Our target is an XRE family transcriptional regulator from Actinomycetes: MTPEQISATRRLVGLTADQLGEKLSINPRTIRGWESGKYSPGPSALEALLDVRATHDVDFESCLEVAKGGDSVSFPEGDGDRPNGWWLAIAARVIDRYPSATFHWV

We start from this nanobody: EVQLVESGGGLVQAGGSLRLFCAASGFTISDYAMAWLRQAPGKRREWVALISRSGKTIYADSVKDRFTISRDNAKNTVSLQMNSLKPEDTAIYFCARYYQFKFDLWGQGTQVTVSS

The site is a largely helical, acidic stretch of the target, where Asp57, Asp59, Glu61 and Glu65 accompany the hydrophobic Ala54 and Val58, with Cys63, Pro76, Arg82 and Trp87 nearby. We number each chain sequentially, without an antibody scheme. Every structure and every change in binding here is a computer prediction, with nothing measured at the bench.

Substitutions are always in the binder. Each mutant is built from, and compared with, the best design so far, which we call the incumbent.

## Mutant 1: position 101

Phe101Val, in CDR3, is expected to hurt badly. The phenylalanine lies against the target's Asp59, Cys63, Pro76 and Trp87, while its backbone hydrogen-bonds to Arg82. With valine, the binder has no reliable placement. Valine is hydrophobic too, but probably too short to span that surface.

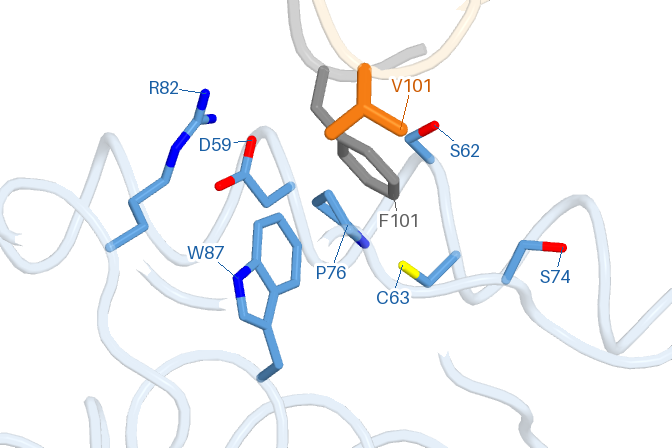
Phe101Val is laid onto the earlier pose, with the old side chain gray, the new one orange, and target residues including Pro76 and Trp87 blue. Here and below, any dashes link polar atoms that lie close in one sampled model; a bond that most other predictions lack is treated as absent in the text.

## Mutant 2: position 53

With Arg53Ala, in CDR2, predicted affinity is lower. A backbone hydrogen bond to the target's Glu65 disappears, and new packing between binder Ile58 and target Ala54 does not compensate. Arginine's positive charge may suit this acidic neighbourhood.

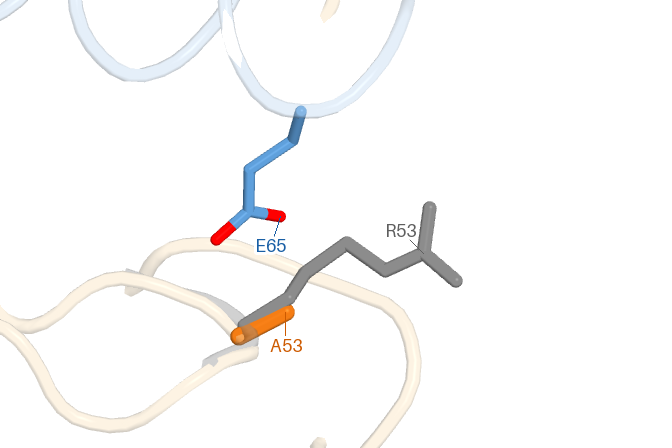
Arg53Ala is shown beside the target's Glu65.

## Mutant 3: position 53

Arg53Ser is also expected to hurt. Serine makes its own hydrogen bond to the target's Glu65, replacing the one from arginine's backbone. So a hydrogen bond alone seems insufficient, which again suggests that charge matters.

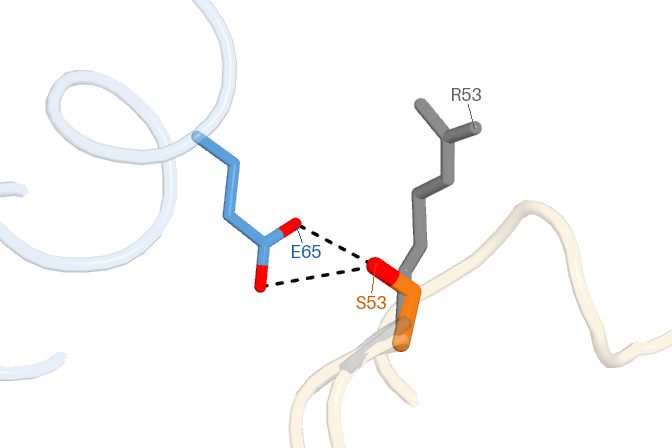
Arg53Ser appears with the target's Glu65.

## Mutant 4: positions 50 and 53

Pair Leu50Ala with Arg53Tyr, and predicted affinity is much lower. The binder's Leu50 had rested on target Val58, and its Arg53 had bonded to target Glu65. Now no convincing complex emerges, and we cannot divide the blame between the substitutions.

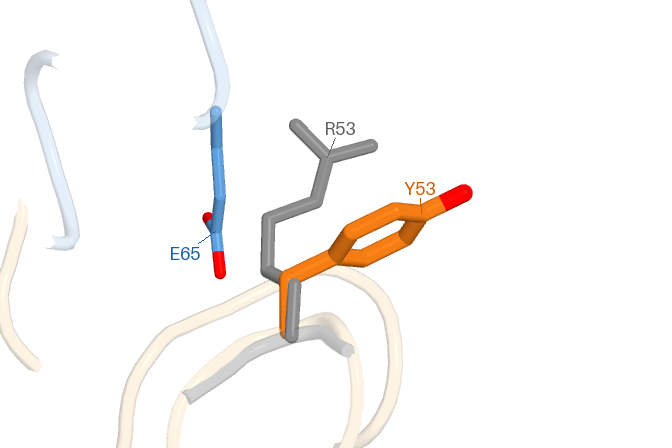
Arg53Tyr is overlaid on the earlier pose near target Glu65.

## Mutant 5: position 98

Tyr98Pro, in CDR3, is expected to hurt severely. Tyrosine touches the target's Val58 and hydrogen-bonds to its Asp59; with proline, the binding arrangement becomes uncertain. Proline lacks both the reach and the hydroxyl, and it may also distort the loop.

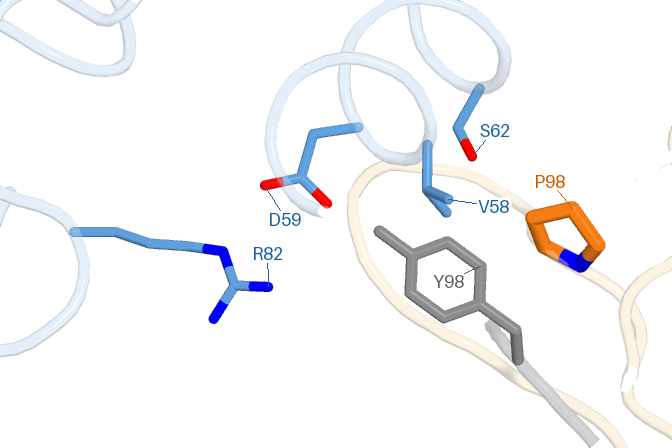
Tyr98Pro is shown with target Val58, Asp59, Ser62 and Arg82.

## Mutant 6: positions 33 and 98

Ala33Phe together with Tyr98Arg gives higher predicted affinity. In CDR1, alanine had no stable contact, whereas phenylalanine reaches the target's Glu61, Ser62 and Glu65. Arginine keeps the packing on target Val58 and replaces the hydrogen bond to Asp59 with a salt bridge, though it sits near the target's positive Arg82. The binder's Phe101 also picks up target Ser62.

The added surface, the charge pairing or both could be responsible. We carry both substitutions forward in the new incumbent.

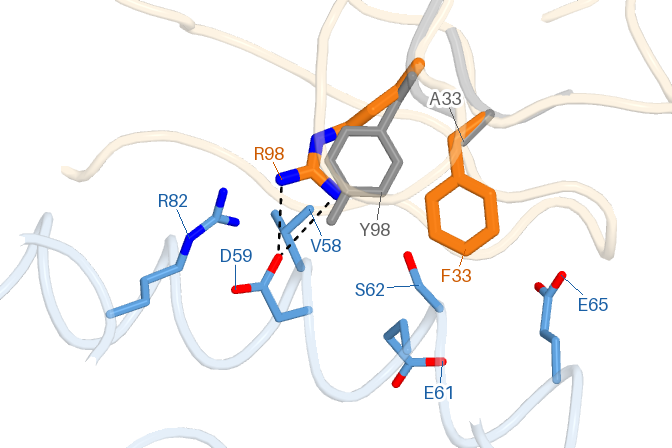
Ala33Phe and Tyr98Arg appear among target Val58, Asp59, Glu61, Ser62, Glu65 and Arg82.

## Mutant 7: position 54

Ser54Val, in CDR2, lowers predicted affinity. Serine hydrogen-bonds to the target's Glu65 through both backbone and side chain, while valine merely leans against it. A branched, nonpolar group is probably a poor neighbour for that carboxylate.

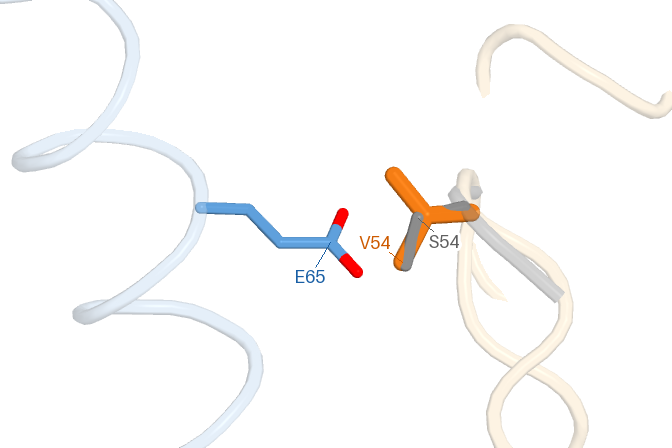
Ser54Val is drawn next to the target's Glu65.

## Mutant 8: positions 98 and 101

Arg98Ser with Phe101Ser is expected to hurt greatly. We remove both the charge that pairs with target Asp59 and the ring that covers target Pro76 and Trp87, and the binder finds no dependable pose. Two small polar residues presumably leave CDR3 little to grip with.

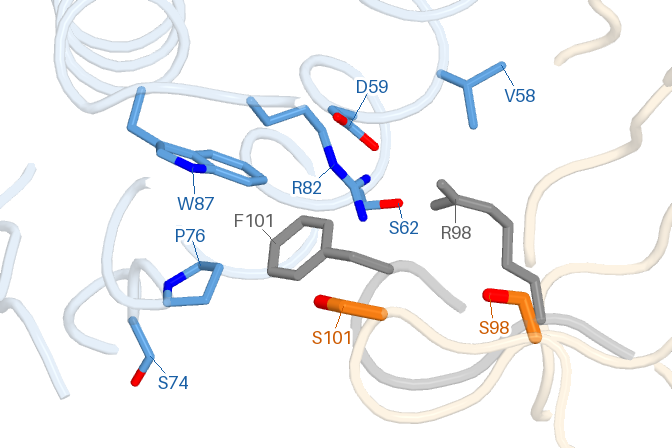
Arg98Ser and Phe101Ser are laid onto the earlier pose by target Asp59, Pro76 and Trp87.

## Mutant 9: positions 98 and 101

For Arg98Trp with Phe101Ser, predicted affinity is again far lower. The same salt bridge and ring are removed, and the placement is again unreliable. A large aromatic at 98 apparently cannot make up for those losses, although we never see tryptophan's effect alone.

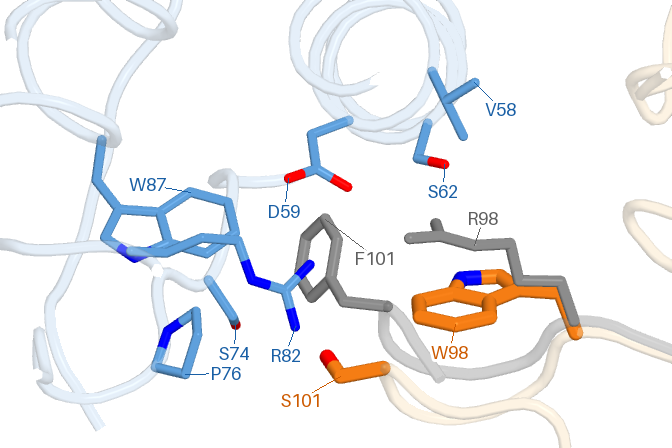
Arg98Trp and Phe101Ser are overlaid on the earlier pose near target Val58, Asp59 and Trp87.

## Mutant 10: positions 33 and 101

Combining Phe33Arg and Phe101Pro is expected to hurt a great deal. One ring had lain along the target's Glu61, Ser62 and Glu65, the other against its Pro76 and Trp87. Without them, the complex cannot be modelled with confidence, plausibly because so much packing goes at once.

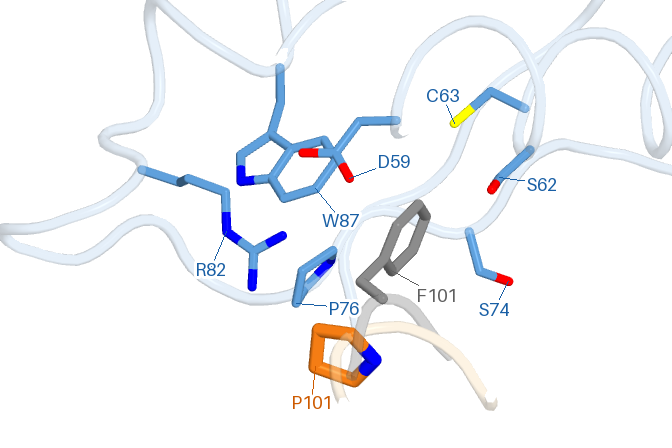
Phe101Pro is placed on the earlier pose beside target Cys63, Pro76 and Trp87.

## Mutant 11: position 58

Ile58Phe, in CDR2, is expected to help. The ring meets the same target residues as isoleucine, namely Asp57, Val58 and Glu61, and its broader face may fit them better. Elsewhere, binder Phe33 gains contact with target Val58, and binder Arg98 hydrogen-bonds to target Ser62, while binder Ser54 loses a hydrogen bond to target Glu65. This mutant becomes the incumbent.

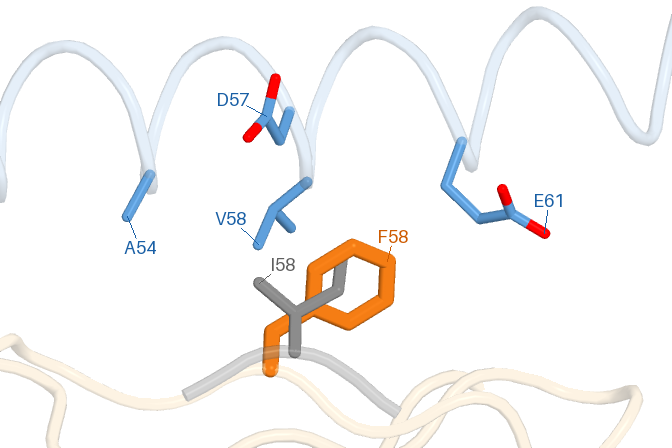
Ile58Phe is shown with target Ala54, Asp57, Val58 and Glu61.

## Mutant 12: position 101

With Phe101Tyr, predicted affinity is much lower. Tyrosine keeps the packing on target Pro76 and Trp87 and the backbone bond to Arg82, but loses the target's Asp59 and Cys63. We have added only a hydroxyl, so this spot seems sensitive to extra length or polarity.

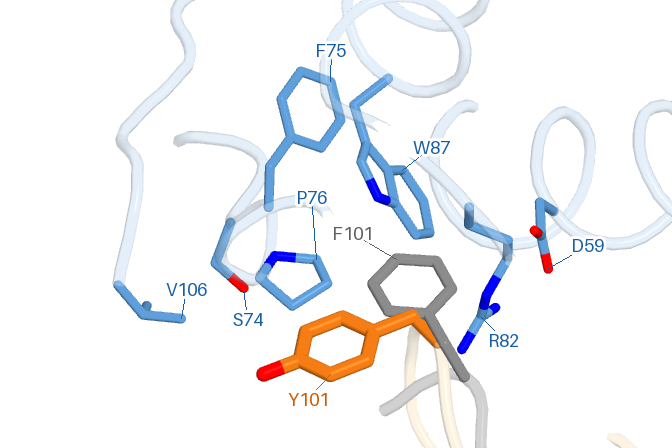
Phe101Tyr appears with target residues including Asp59, Pro76, Arg82 and Trp87.

## Mutant 13: positions 56 and 102

Lys56His plus Lys102Ile is expected to hurt substantially. At 56, a salt bridge to the target's Glu61 becomes a hydrogen bond. At 102, neither residue holds a contact. Losing two positive charges against an acidic site could explain the result, but their effects are not separated.

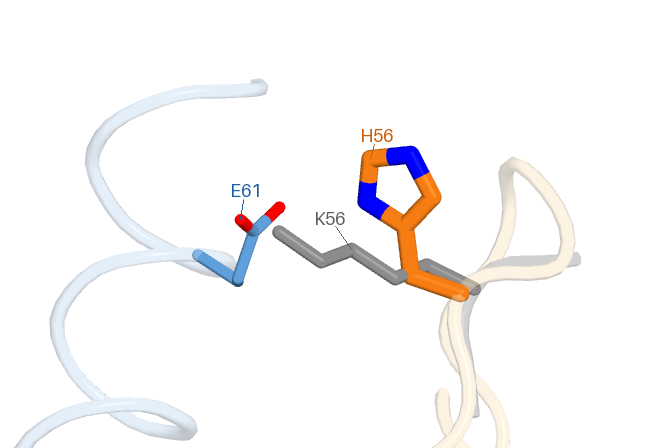
Lys56His is drawn beside the target's Glu61.

## Mutant 14: position 54

Ser54Ala leaves predicted affinity about the same. In this incumbent, serine only grazes the target's Glu61 and Glu65, and alanine just brushes Glu65. Recalling valine, we might infer that small size matters more than the hydroxyl, though the backgrounds differ. The incumbent keeps its serine.

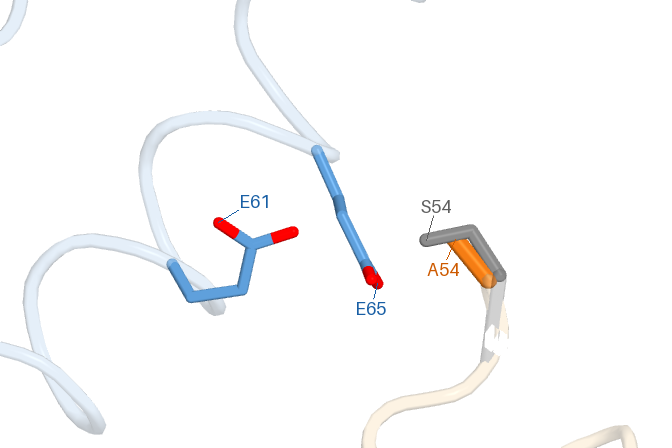
Ser54Ala is shown with target Glu61 and Glu65.

## Mutant 15: positions 52 and 53

Make Ser52Thr and Arg53Asp together, and predicted affinity falls sharply. In the incumbent, Ser52 hydrogen-bonds to the target's Glu65, and Arg53 now forms a salt bridge with it. Neither replacement holds a contact, and binder Phe33 loses that glutamate too. Repulsion by aspartate is a likely contributor, though threonine may share the blame.

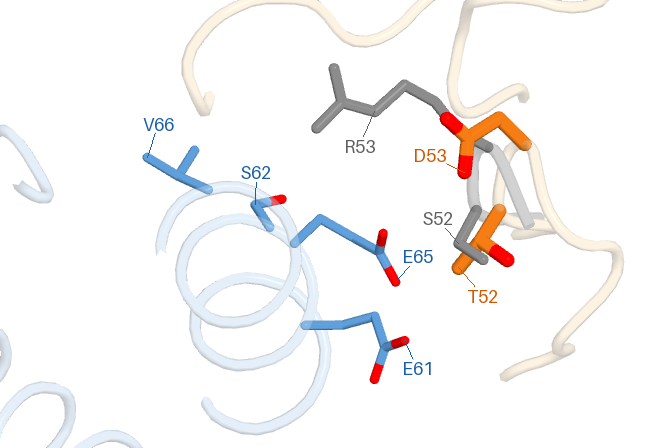
Ser52Thr and Arg53Asp appear with target Glu61, Ser62, Glu65 and Val66.

## Mutant 16: position 33

Phe33Arg on its own is expected to hurt badly. The ring had covered the target's Val58, Glu61, Ser62 and Glu65. The binder now docks differently, with arginine forming salt bridges to target Glu47 and Asp51 and touching target Leu50. Notice that even on an acidic surface, new salt bridges need not repay lost packing.

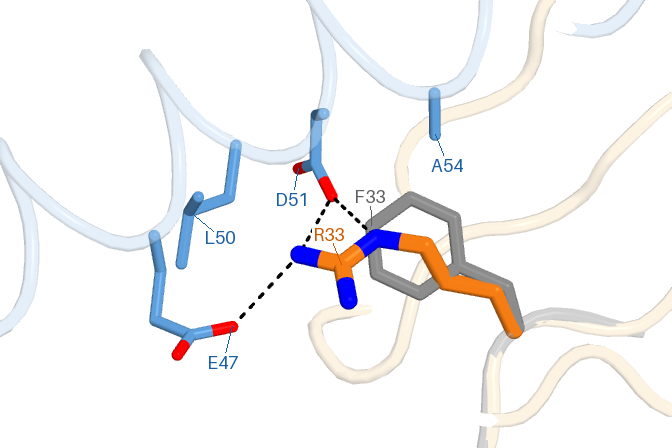
Phe33Arg is shown by target Glu47, Leu50, Asp51 and Ala54, with the old binder laid onto the new pose.

## Mutant 17: position 58

After Phe58Ala, predicted affinity is far lower. A methyl group replaces the ring that rested on target Asp57, Val58 and Glu61, and no trustworthy pose remains. Phenylalanine beats isoleucine here and alanine fares poorly, suggesting that this position rewards hydrophobic bulk.

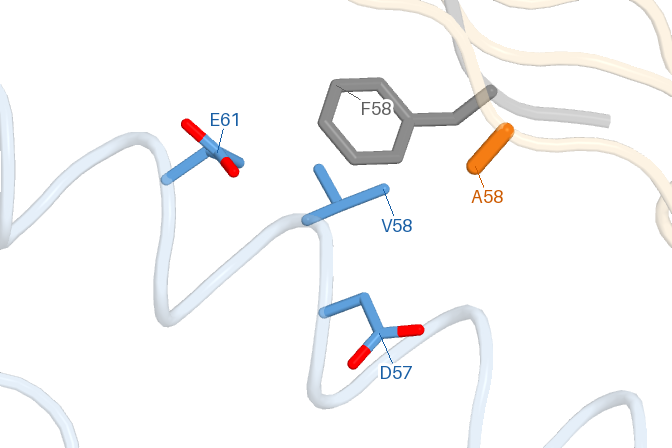
Phe58Ala is drawn with target Asp57, Val58 and Glu61.

## Mutant 18: positions 50 and 101

Leu50Trp with Phe101Tyr is expected to hurt heavily. Tryptophan keeps leucine's contact with target Val58, but the binder's Trp47 loses its own, perhaps through crowding. Tyrosine gains a hydrogen bond to the backbone of target Ser74, yet again loses target Asp59. Since Phe101Tyr alone is predicted to be very costly, we cannot judge tryptophan separately.

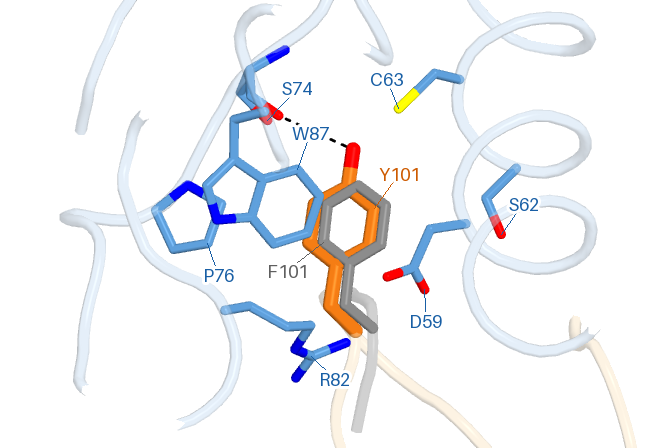
Phe101Tyr appears among target Asp59, Cys63, Ser74, Pro76 and Trp87.

## What the predictions favor

The best design overall is mutant 11, carrying Ala33Phe, Ile58Phe and Tyr98Arg, with much higher predicted affinity than the start: EVQLVESGGGLVQAGGSLRLFCAASGFTISDYFMAWLRQAPGKRREWVALISRSGKTFYADSVKDRFTISRDNAKNTVSLQMNSLKPEDTAIYFCARRYQFKFDLWGQGTQVTVSS

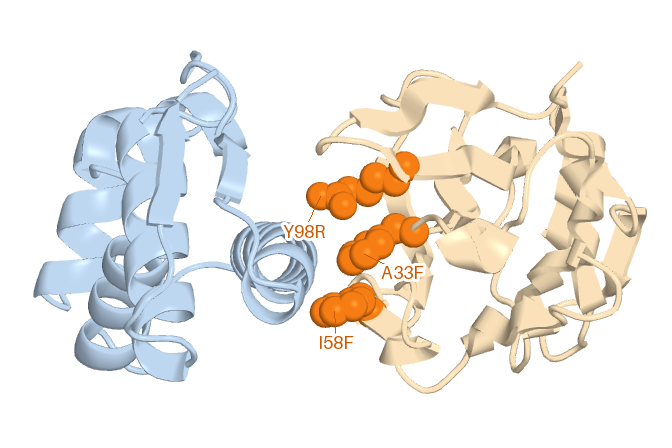
The whole final complex has the target in pale blue and the binder in pale orange, with side chains changed from the start as orange spheres.

So what does this target want? The predictions favor hydrophobic cover around its Val58, supplied by the binder's Phe33, Trp47, Leu50 and Phe58. Against the target's Cys63, Pro76 and Trp87, they favor phenylalanine at binder position 101, where even tyrosine is a poor replacement.

Around that packing, they favor well-placed positive charges: binder Arg53, Lys56 and Arg98 pair with target Glu65, Glu61 and Asp59, respectively. The binder's Ser52 adds a hydrogen bond, and its position 54 seems best kept small. The cases for Leu50, Ser52, Lys56 and Arg98 in the binder rest on contacts and paired substitutions, and its Trp47 is never varied.

Finally, the predictions argue against trading the phenylalanines for small or charged residues, putting proline at 98, or stripping positive charge from CDR2.